Biochemist: The target is a DUF3223 domain-containing protein from Stenotrophomonas: MIVIRFERIREDEDLGWLVDEYFDYIHDVADRMPPELRDFAVRSEHYQLQGKYSLHDSRMRSFAIRKEPTEGEGVSNATSVDVIFLDQLFEHEFSLHYGGVSSFVVTEGDLPTRRATDVLMHEISVLSKCNFRHVVRFDGGGGYAVEFSSFNRKLDLTVGN

The starting minibinder is: ESIFSKAFKNADEYEELLKETGEKKKVFEFVEEADGEEAVYIVIFELDEKGTFTIFFERDFLN

Computed backbone of the complex, before any changes:
């Protein structure tokens, strides 16, 4: 069973998010990631406390789990997950695509539902040669954890104002 | 019980139901209130003609 918790990122009451151990790890394992995942994982802009491309303080707006049929040839048996985030100002969308998904677990936790999908922080792990994990924690104790073999992101800006 | 737990508890049943009835999708709407504000969640189970089963979850951010 996959667990929704961080292995390396820590929260300190006075200092905020302690990410140094995590980024040391990410730099150590970066060349074991597919290019799109590596490019995402090493960029501080996706973790920083402010910014339109950061998951921090964004909101998970939606997700979709697609399960291809098991009959027929094995090429179409992959499971994928797409997650869409809306930034803090409701101005930009940020989407993540996970392919070859072997596990997806999501919960909203115990806090009032208005913040149940507000993102606190997130962490990537290399589990094996072709298996990776992304853990995203929400405010109030919820989050999701996904194990996957392929990754893409889209930083689509939909602001019309 | 969490909204995600409610939505996913019967996912296998809904996949079989859509196959048996020929319906293409089943839509649920959940409304929760906290601190005088309303949160709307939409869950859709979909089965297309190729047999691809989709579980879609969306939070509707009302003003």
């Amino acid at each position: 069973m996959i667990v929704i918790r961080f292995e390396r990122i820590r929260e300190d009451e006075d200092l905020g998010w302690l990410v140094d151990e995590y980024f040391d790890y990410i730099h150590d394992v970066a060349d074991r990631m597919p290019p799109e995942l590596r490019d995402f994982a090493v960029r501080s802009e996706h973790y920083q406390l402010q910014g339109k491309y950061s998951l921090h303080d964004s909101r998970m707006r939606s997700f979709a789990i697609r399960k291809e049929p098991t009959e027929g040839e094995g090429v179409s048996n992959a499971t994928s997950v797409d997650v869409i985030f809306l930034d803090q100002l409701f101005e930009h969308e940020f989407s993540l695509h996970y392919g070859g998904v072997s596990s997806f677990v999501v919960t909203e936790g115990d806090l009032p539902t208005r913040r149940a999908t507000d993102v606190l922080m997130h962490e990537i792990s290399v589990l094996s040669k072709c298996n990776f994990r992304h853990v995203v924690r929400f405010d109030g104790g919820g989050g999701y954890a996904v194990e996957f073999s392929s990754f893409n992101r889209k930083l689509d800006l939909t602001v019309g104002n | 019980e969490s909204i995600f737990s409610k939505a996913f508890k019967n996912a296998d049943e809904y996949e079989e139901l859509l196959k048996e009835t020929g319906e293409k999708k089943k839509v649920f709407e959940f409304v929760e209130e906290a601190d005088g504000e309303e949160a709307v969640y939409i869950v859709i189970f979909e089965l297309d003609e190729k047999g691809t089963f989709t579980i879609f979850f969306e939070r509707d951010f009302l003003n």

Structural biologist: All structures and binding outcomes here are computed, and none comes from an assay.

Biochemist: The first step changes the binder's phenylalanine 4 to methionine and glutamate 32 to arginine. What happens?

Structural biologist: Phe4, in the first helix, lies against target Phe63, Val106, Thr107 and Glu108, while Glu32 touches target Thr113. Computed binding goes up, making this the running best. Met4 keeps those neighbors, adds target Met60 and hydrogen-bonds to Glu108 through its backbone; Arg32 finds no lasting partner. A flexible chain may fit this pocket better, though neither substitution is isolated.

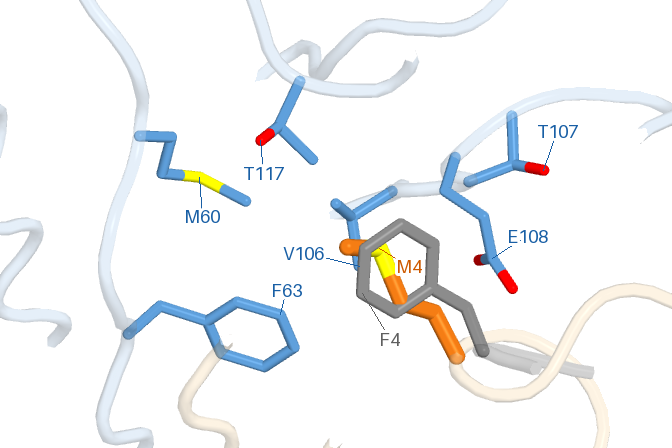
Phenylalanine 4 to methionine near target Met60, Phe63 and Val106, with the old side chain gray, the new orange and target residues blue. Dashes in these pictures mark polar contacts in a single prediction; only those that persist from model to model count as bonds in the text.

Biochemist: On that design, what about glutamate 15 to tyrosine and tyrosine 41 to arginine?

Structural biologist: Glu15 forms a salt bridge with target Lys67, and Tyr41 grazes target Thr113 and Ala116. The pair is predicted to be very damaging. Tyr15 loses steady contact, Arg41 meets target Glu108, and binder Glu58 loses its bridge to target Arg61. The missing charge pairs probably contribute.

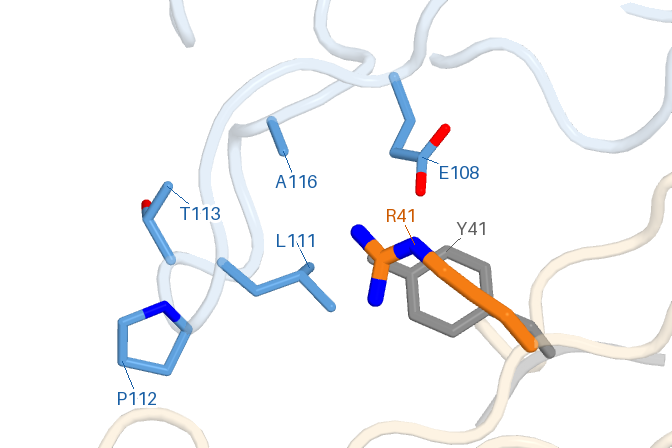
Tyrosine 41 to arginine near target Glu108, Thr113 and Ala116.

Biochemist: Phenylalanine 53 to tryptophan with glutamate 58 to leucine?

Structural biologist: Both sit in the binder's third strand, which pairs with a target strand. Phe53 makes backbone hydrogen bonds with target Lys67; Glu58 bridges to target Arg61 and touches Ser62. Computed binding drops sharply, and no reliable complex emerges. Leucine cannot form that salt bridge, which may matter.

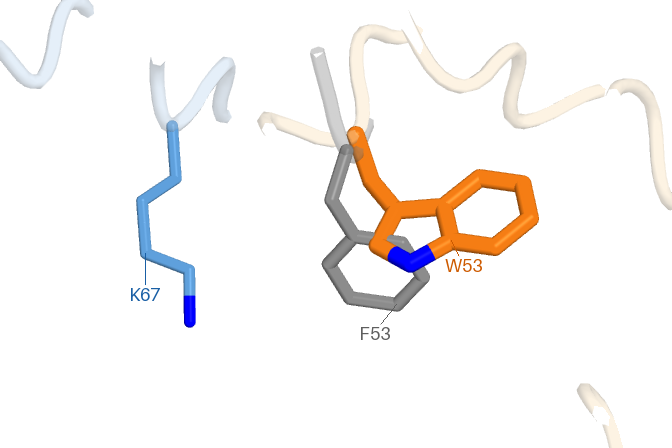
Phenylalanine 53 to tryptophan beside target Lys67, overlaid on the earlier pose.

Biochemist: And phenylalanine 53 to tryptophan with phenylalanine 61 to tryptophan?

Structural biologist: Phe61, at that strand's far end from Phe53, rests on target Arg59, Arg61, Leu86 and Phe90. This is predicted to impair binding. Trp53 keeps the backbone pairing and leans on target Lys67, but Trp61 loses Phe90. The larger rings may fit less well.

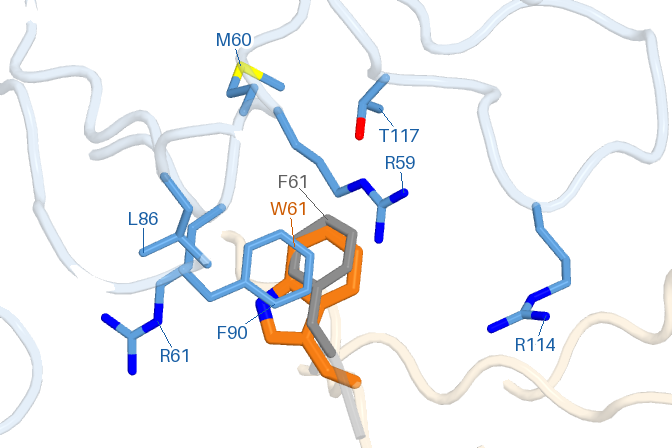
Phenylalanine 61 to tryptophan near target Arg59, Arg61, Leu86 and Phe90.

Biochemist: How do isoleucine 3 to methionine and phenylalanine 57 to tyrosine fare?

Structural biologist: Ile3's backbone hydrogen-bonds to target Glu108, and Phe57 both pairs with and lies against target Phe63. The combination is computed to be unfavorable. Tyr57 gains a hydrogen bond to Glu108, while binder residues 2 and 3 lose theirs, possibly a poor trade.

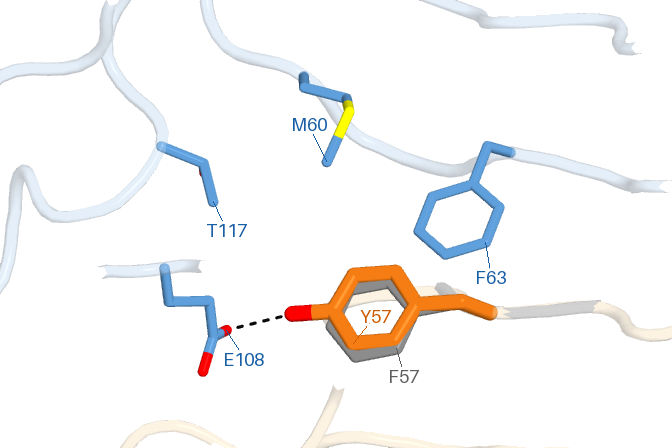
Phenylalanine 57 to tyrosine near target Met60, Phe63 and Glu108.

Biochemist: What does tyrosine 41 to leucine do alone?

Structural biologist: Tyr41, in the second strand, only skims target Thr113 and Ala116. Computed binding goes down. Leu41 brushes target Glu108, and binder Met4, Arg59 and Phe61 each lose a contact, although Arg59 gains target Leu111. The ring may help position its neighbors.

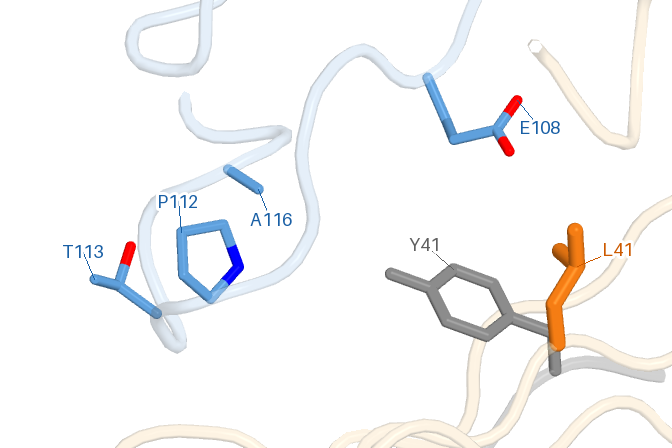
Tyrosine 41 to leucine near target Glu108, Thr113 and Ala116.

Biochemist: Then tyrosine 41 to arginine with asparagine 63 to aspartate?

Structural biologist: Besides Tyr41's light contacts, the terminal Asn63 grazes target Phe90 and Arg114. The step is predicted to impair binding severely, with no dependable placement of the binder. That fits a supporting role for Tyr41, though Asp63 may share the cost.

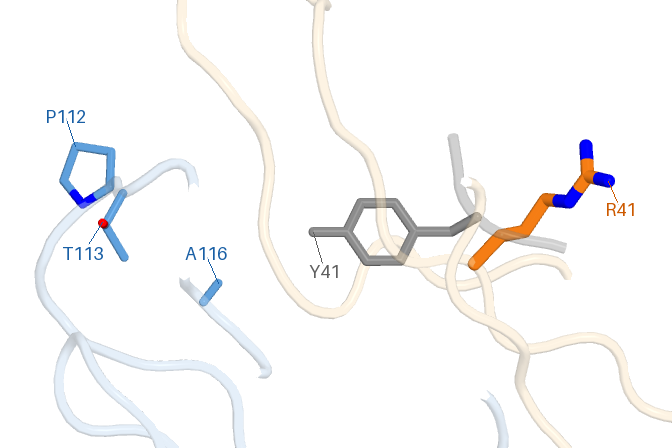
Tyrosine 41 to arginine near target Pro112, Thr113 and Ala116.

Biochemist: Alanine 34 to glycine with tyrosine 41 to leucine?

Structural biologist: Ala34, in the first strand, lightly touches target Pro112 and Thr113, near Tyr41's patch. Computed binding falls steeply, further than with Leu41 alone. Gly34 has no stable contact, and glycine's flexibility may loosen the strand.

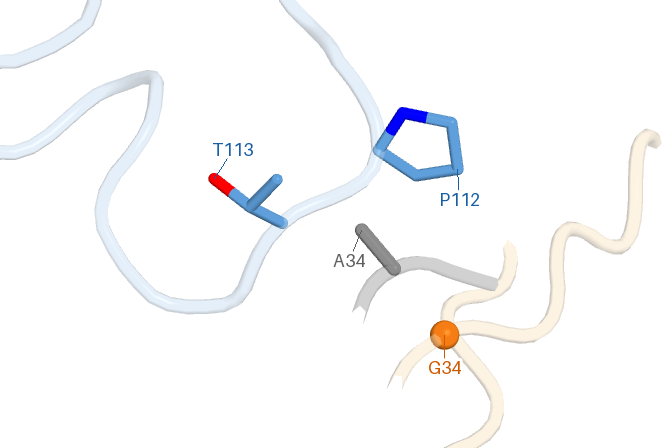
Alanine 34 to glycine near target Pro112 and Thr113.

Biochemist: What about phenylalanine 53 to lysine and glutamate 58 to lysine?

Structural biologist: Phe53 pairs with target Lys67, and Glu58 offsets target Arg61's charge. The result is computed to be strongly unfavorable. The backbone pairing survives, but Lys58 sits close to Arg61, and binder Glu15 loses its bridge to Lys67. Repulsion between positive charges is a likely contributor.

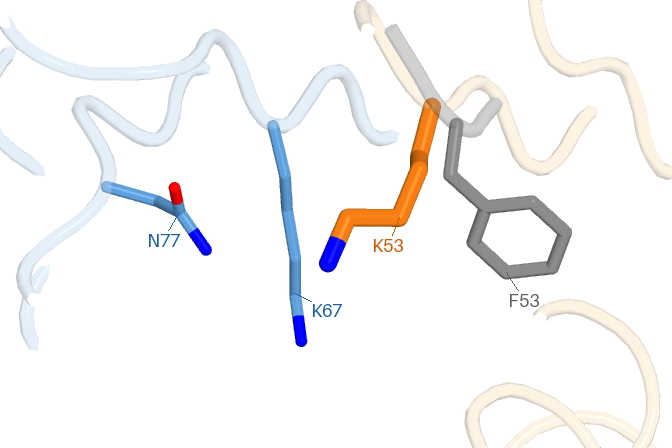
Phenylalanine 53 to lysine near target Lys67 and Asn77.

Biochemist: Glycine 51 to arginine with phenylalanine 53 to methionine?

Structural biologist: Gly51 skims target Lys67 and Pro69, just before Phe53's backbone bonds. These substitutions are predicted to be highly damaging. The complex is too uncertain for contacts to explain why.

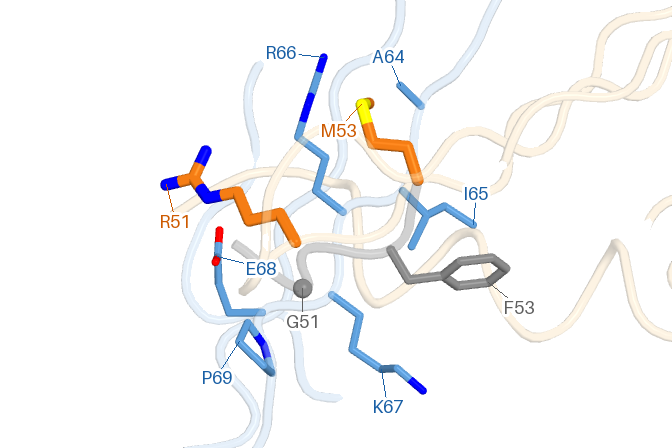
Glycine 51 to arginine and phenylalanine 53 to methionine near target Lys67 and Pro69, overlaid on the earlier pose.

Biochemist: Glutamate 15 to asparagine with phenylalanine 53 to tyrosine?

Structural biologist: Both original residues engage target Lys67, by charge and backbone respectively. Computed binding declines. Tyr53 stays paired and touches Lys67, but neutral Asn15 disengages, and binder Thr52 loses its hydrogen bond to target Glu68. Again the lost salt bridge may count.

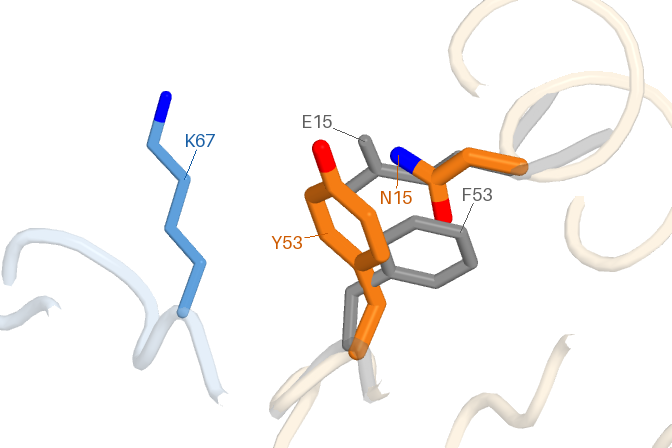
Glutamate 15 to asparagine and phenylalanine 53 to tyrosine beside target Lys67.

Biochemist: How about lysine 50 to tyrosine and threonine 52 to aspartate?

Structural biologist: Lys50, in a loop, grazes target Pro69; Thr52 touches target Arg66 and hydrogen-bonds to Glu68. A large loss of binding is predicted. Tyr50 still only brushes Pro69. Asp52 bridges to Arg66 but puts negative charge beside Glu68, so neutral threonine may suit these mixed charges better.

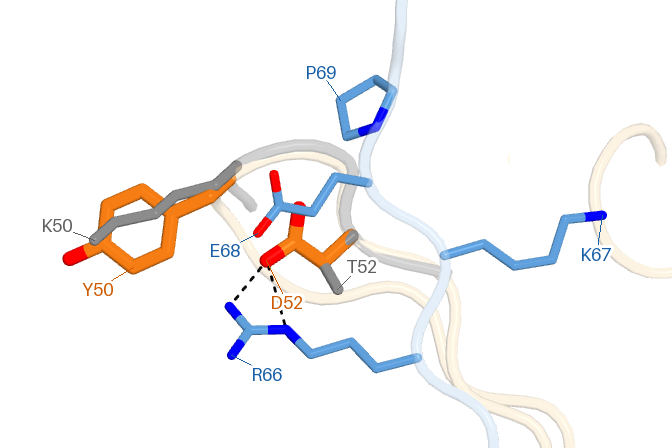
Lysine 50 to tyrosine and threonine 52 to aspartate near target Arg66, Glu68 and Pro69.

Biochemist: And glycine 51 to tyrosine by itself?

Structural biologist: Gly51 makes only glancing contact with target Lys67 and Pro69. Computed binding goes far down, and no trustworthy arrangement is found. Considering arginine too, this position may lack room or need a backbone shape that favors glycine.

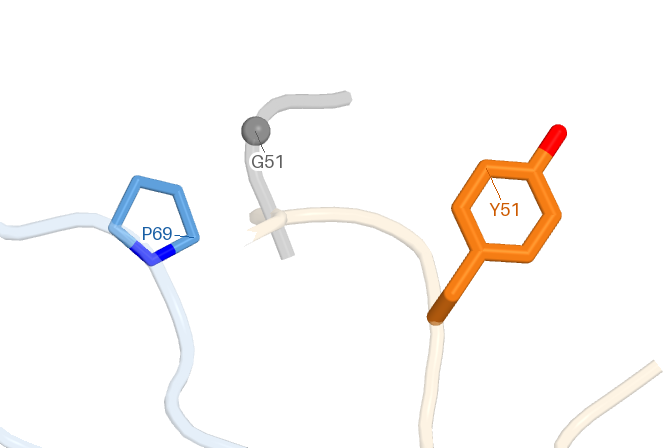
Glycine 51 to tyrosine beside target Pro69, overlaid on the earlier pose.

Biochemist: What does phenylalanine 8 to isoleucine do?

Structural biologist: Phe8, in the first helix, covers target Phe63, Ile65, Phe104 and Val106. The substitution is predicted to improve binding and joins the running best. Ile8 retains Ile65 and Phe104, and binder Asp12 gains a salt bridge to target Lys67. A smaller hydrophobic side chain may let the helix settle better.

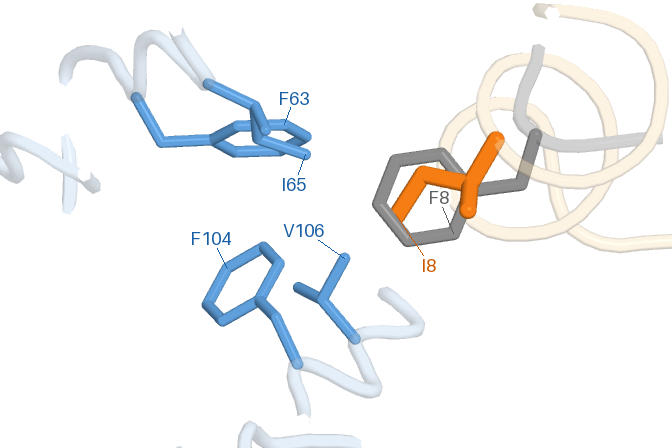
Phenylalanine 8 to isoleucine near target Phe63, Ile65, Phe104 and Val106.

Biochemist: From there, glutamate 37 to tryptophan and isoleucine 55 to leucine?

Structural biologist: Glu37 bridges to target Arg114, while Ile55 pairs with and touches target Ile65. Together they are predicted to be advantageous, and both enter the running best. Trp37 lies against Arg114, Leu55 also reaches target Phe63, and binder Asp35 and Arg59 gain hydrogen bonds to the backbone of target Arg114 and Thr113, respectively. These gains may outweigh the lost bridges of binder residues 37 and 12, but the credit cannot be divided.

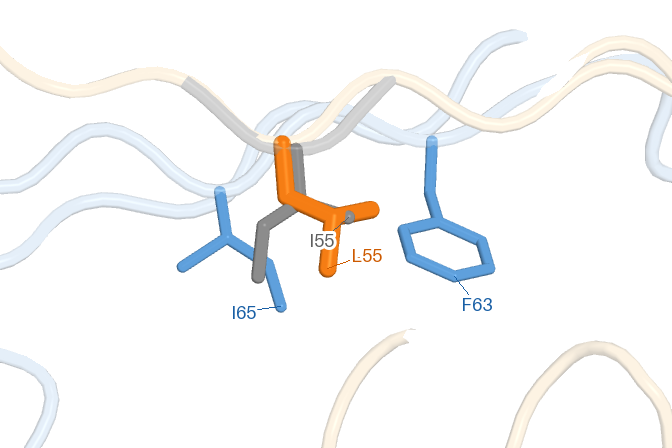
Isoleucine 55 to leucine near target Phe63 and Ile65.

Biochemist: Phenylalanine 56 to glutamate with glutamate 58 to methionine?

Structural biologist: Both touch target Ser62, and Glu58 also lies against target Arg61. The pair is computed to be very unfavorable, leaving the binder's position unresolved. Losing the ring's packing or the acid near Arg61 could be responsible.

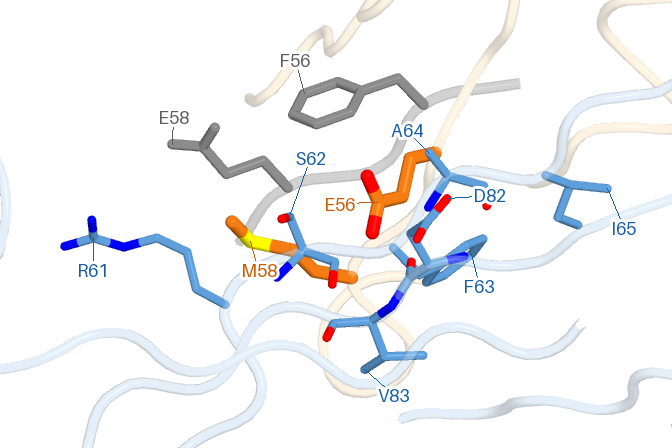
Phenylalanine 56 to glutamate and glutamate 58 to methionine near target Arg61 and Ser62, overlaid on the earlier pose.

Biochemist: Threonine 54 to phenylalanine with phenylalanine 56 to isoleucine?

Structural biologist: Thr54 skims target Ala64, Ile65 and Arg66, next to Phe56 on target Ser62. Computed binding plunges. Without a credible model of the complex, the cause is unclear.

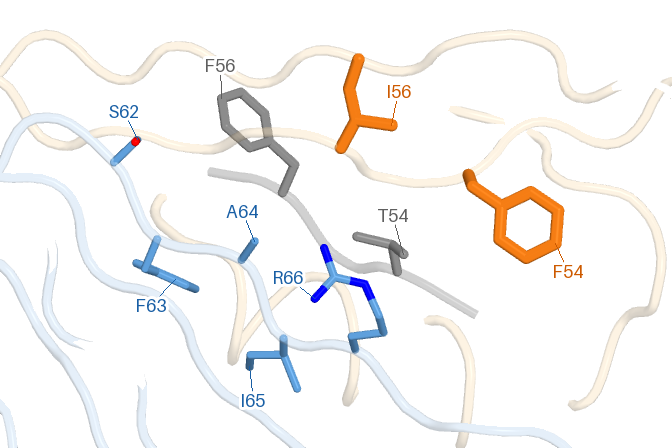
Threonine 54 to phenylalanine and phenylalanine 56 to isoleucine along target Ser62 to Arg66, overlaid on the earlier pose.

Biochemist: Alanine 34 to methionine with phenylalanine 53 to valine?

Structural biologist: Ala34 now rests on target Thr113, and Phe53 pairs with target Lys67. This is predicted to impair binding greatly. Val53 stays paired, but Met34 contacts target Pro112 instead, and binder Asp35 and Arg59 lose their hydrogen bonds to that loop. Alanine may be the right size here, though neither substitution is isolated.

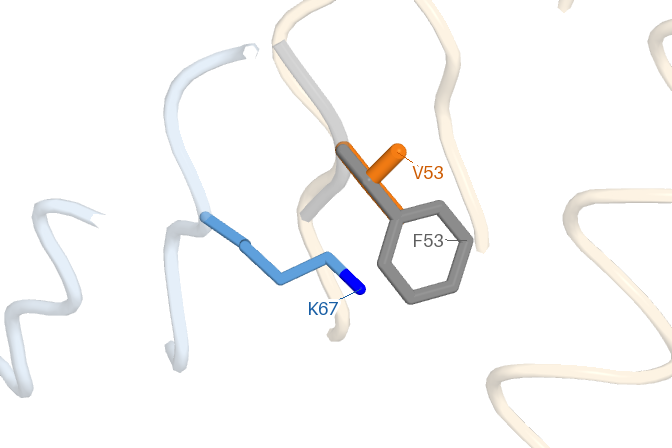
Phenylalanine 53 to valine beside target Lys67.

Biochemist: Serine 2 to arginine with threonine 52 to lysine?

Structural biologist: Ser2 hydrogen-bonds to target Thr107 and Glu108, and Thr52 to target Glu68. Computed binding goes down heavily, with no convincing docking. Short hydroxyl side chains may fit better than long cations, despite the nearby acids.

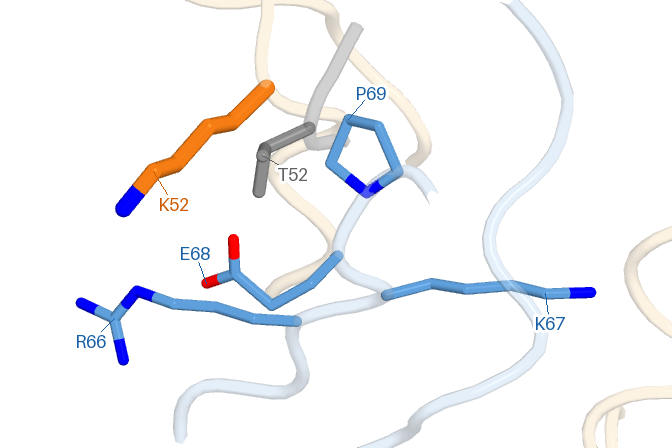
Threonine 52 to lysine near target Arg66 and Glu68, overlaid on the earlier pose.

Biochemist: Which design is best overall?

Structural biologist: The one carrying Met4, Ile8, Arg32, Trp37 and Leu55, with a confidently modelled interface and much better predicted binding than the start: ESIMSKAIKNADEYEELLKETGEKKKVFEFVREADGWEAVYIVIFELDEKGTFTLFFERDFLN

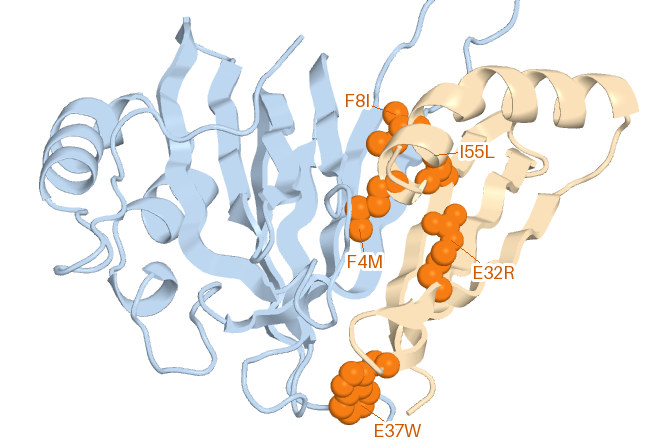
The final complex, target pale blue and binder pale orange, with side chains that differ from the start as orange spheres.

Biochemist: So what does this target want?

Structural biologist: The predictions favor a strand whose residues 53, 55, 57 and 59 pair with the backbone of target Lys67, Ile65, Phe63 and Arg61. Hydrophobic binder Met4, Ile8, Leu55 and Phe57 cover the patch around target Phe63, Ile65, Phe104 and Val106. At the edges, they favor acids at binder 15 and 58 near target Lys67 and Arg61, small hydroxyls at 2 and 52, and Ala34, Asp35 and Trp37 against target Thr113 and Arg114.

They disfavor replacing binder Gly51 or Tyr41, however light their contacts, and placing like charges together. Keeping binder Phe53, Phe56 and Phe61 also looks prudent, although those, like most positions, change only alongside another substitution.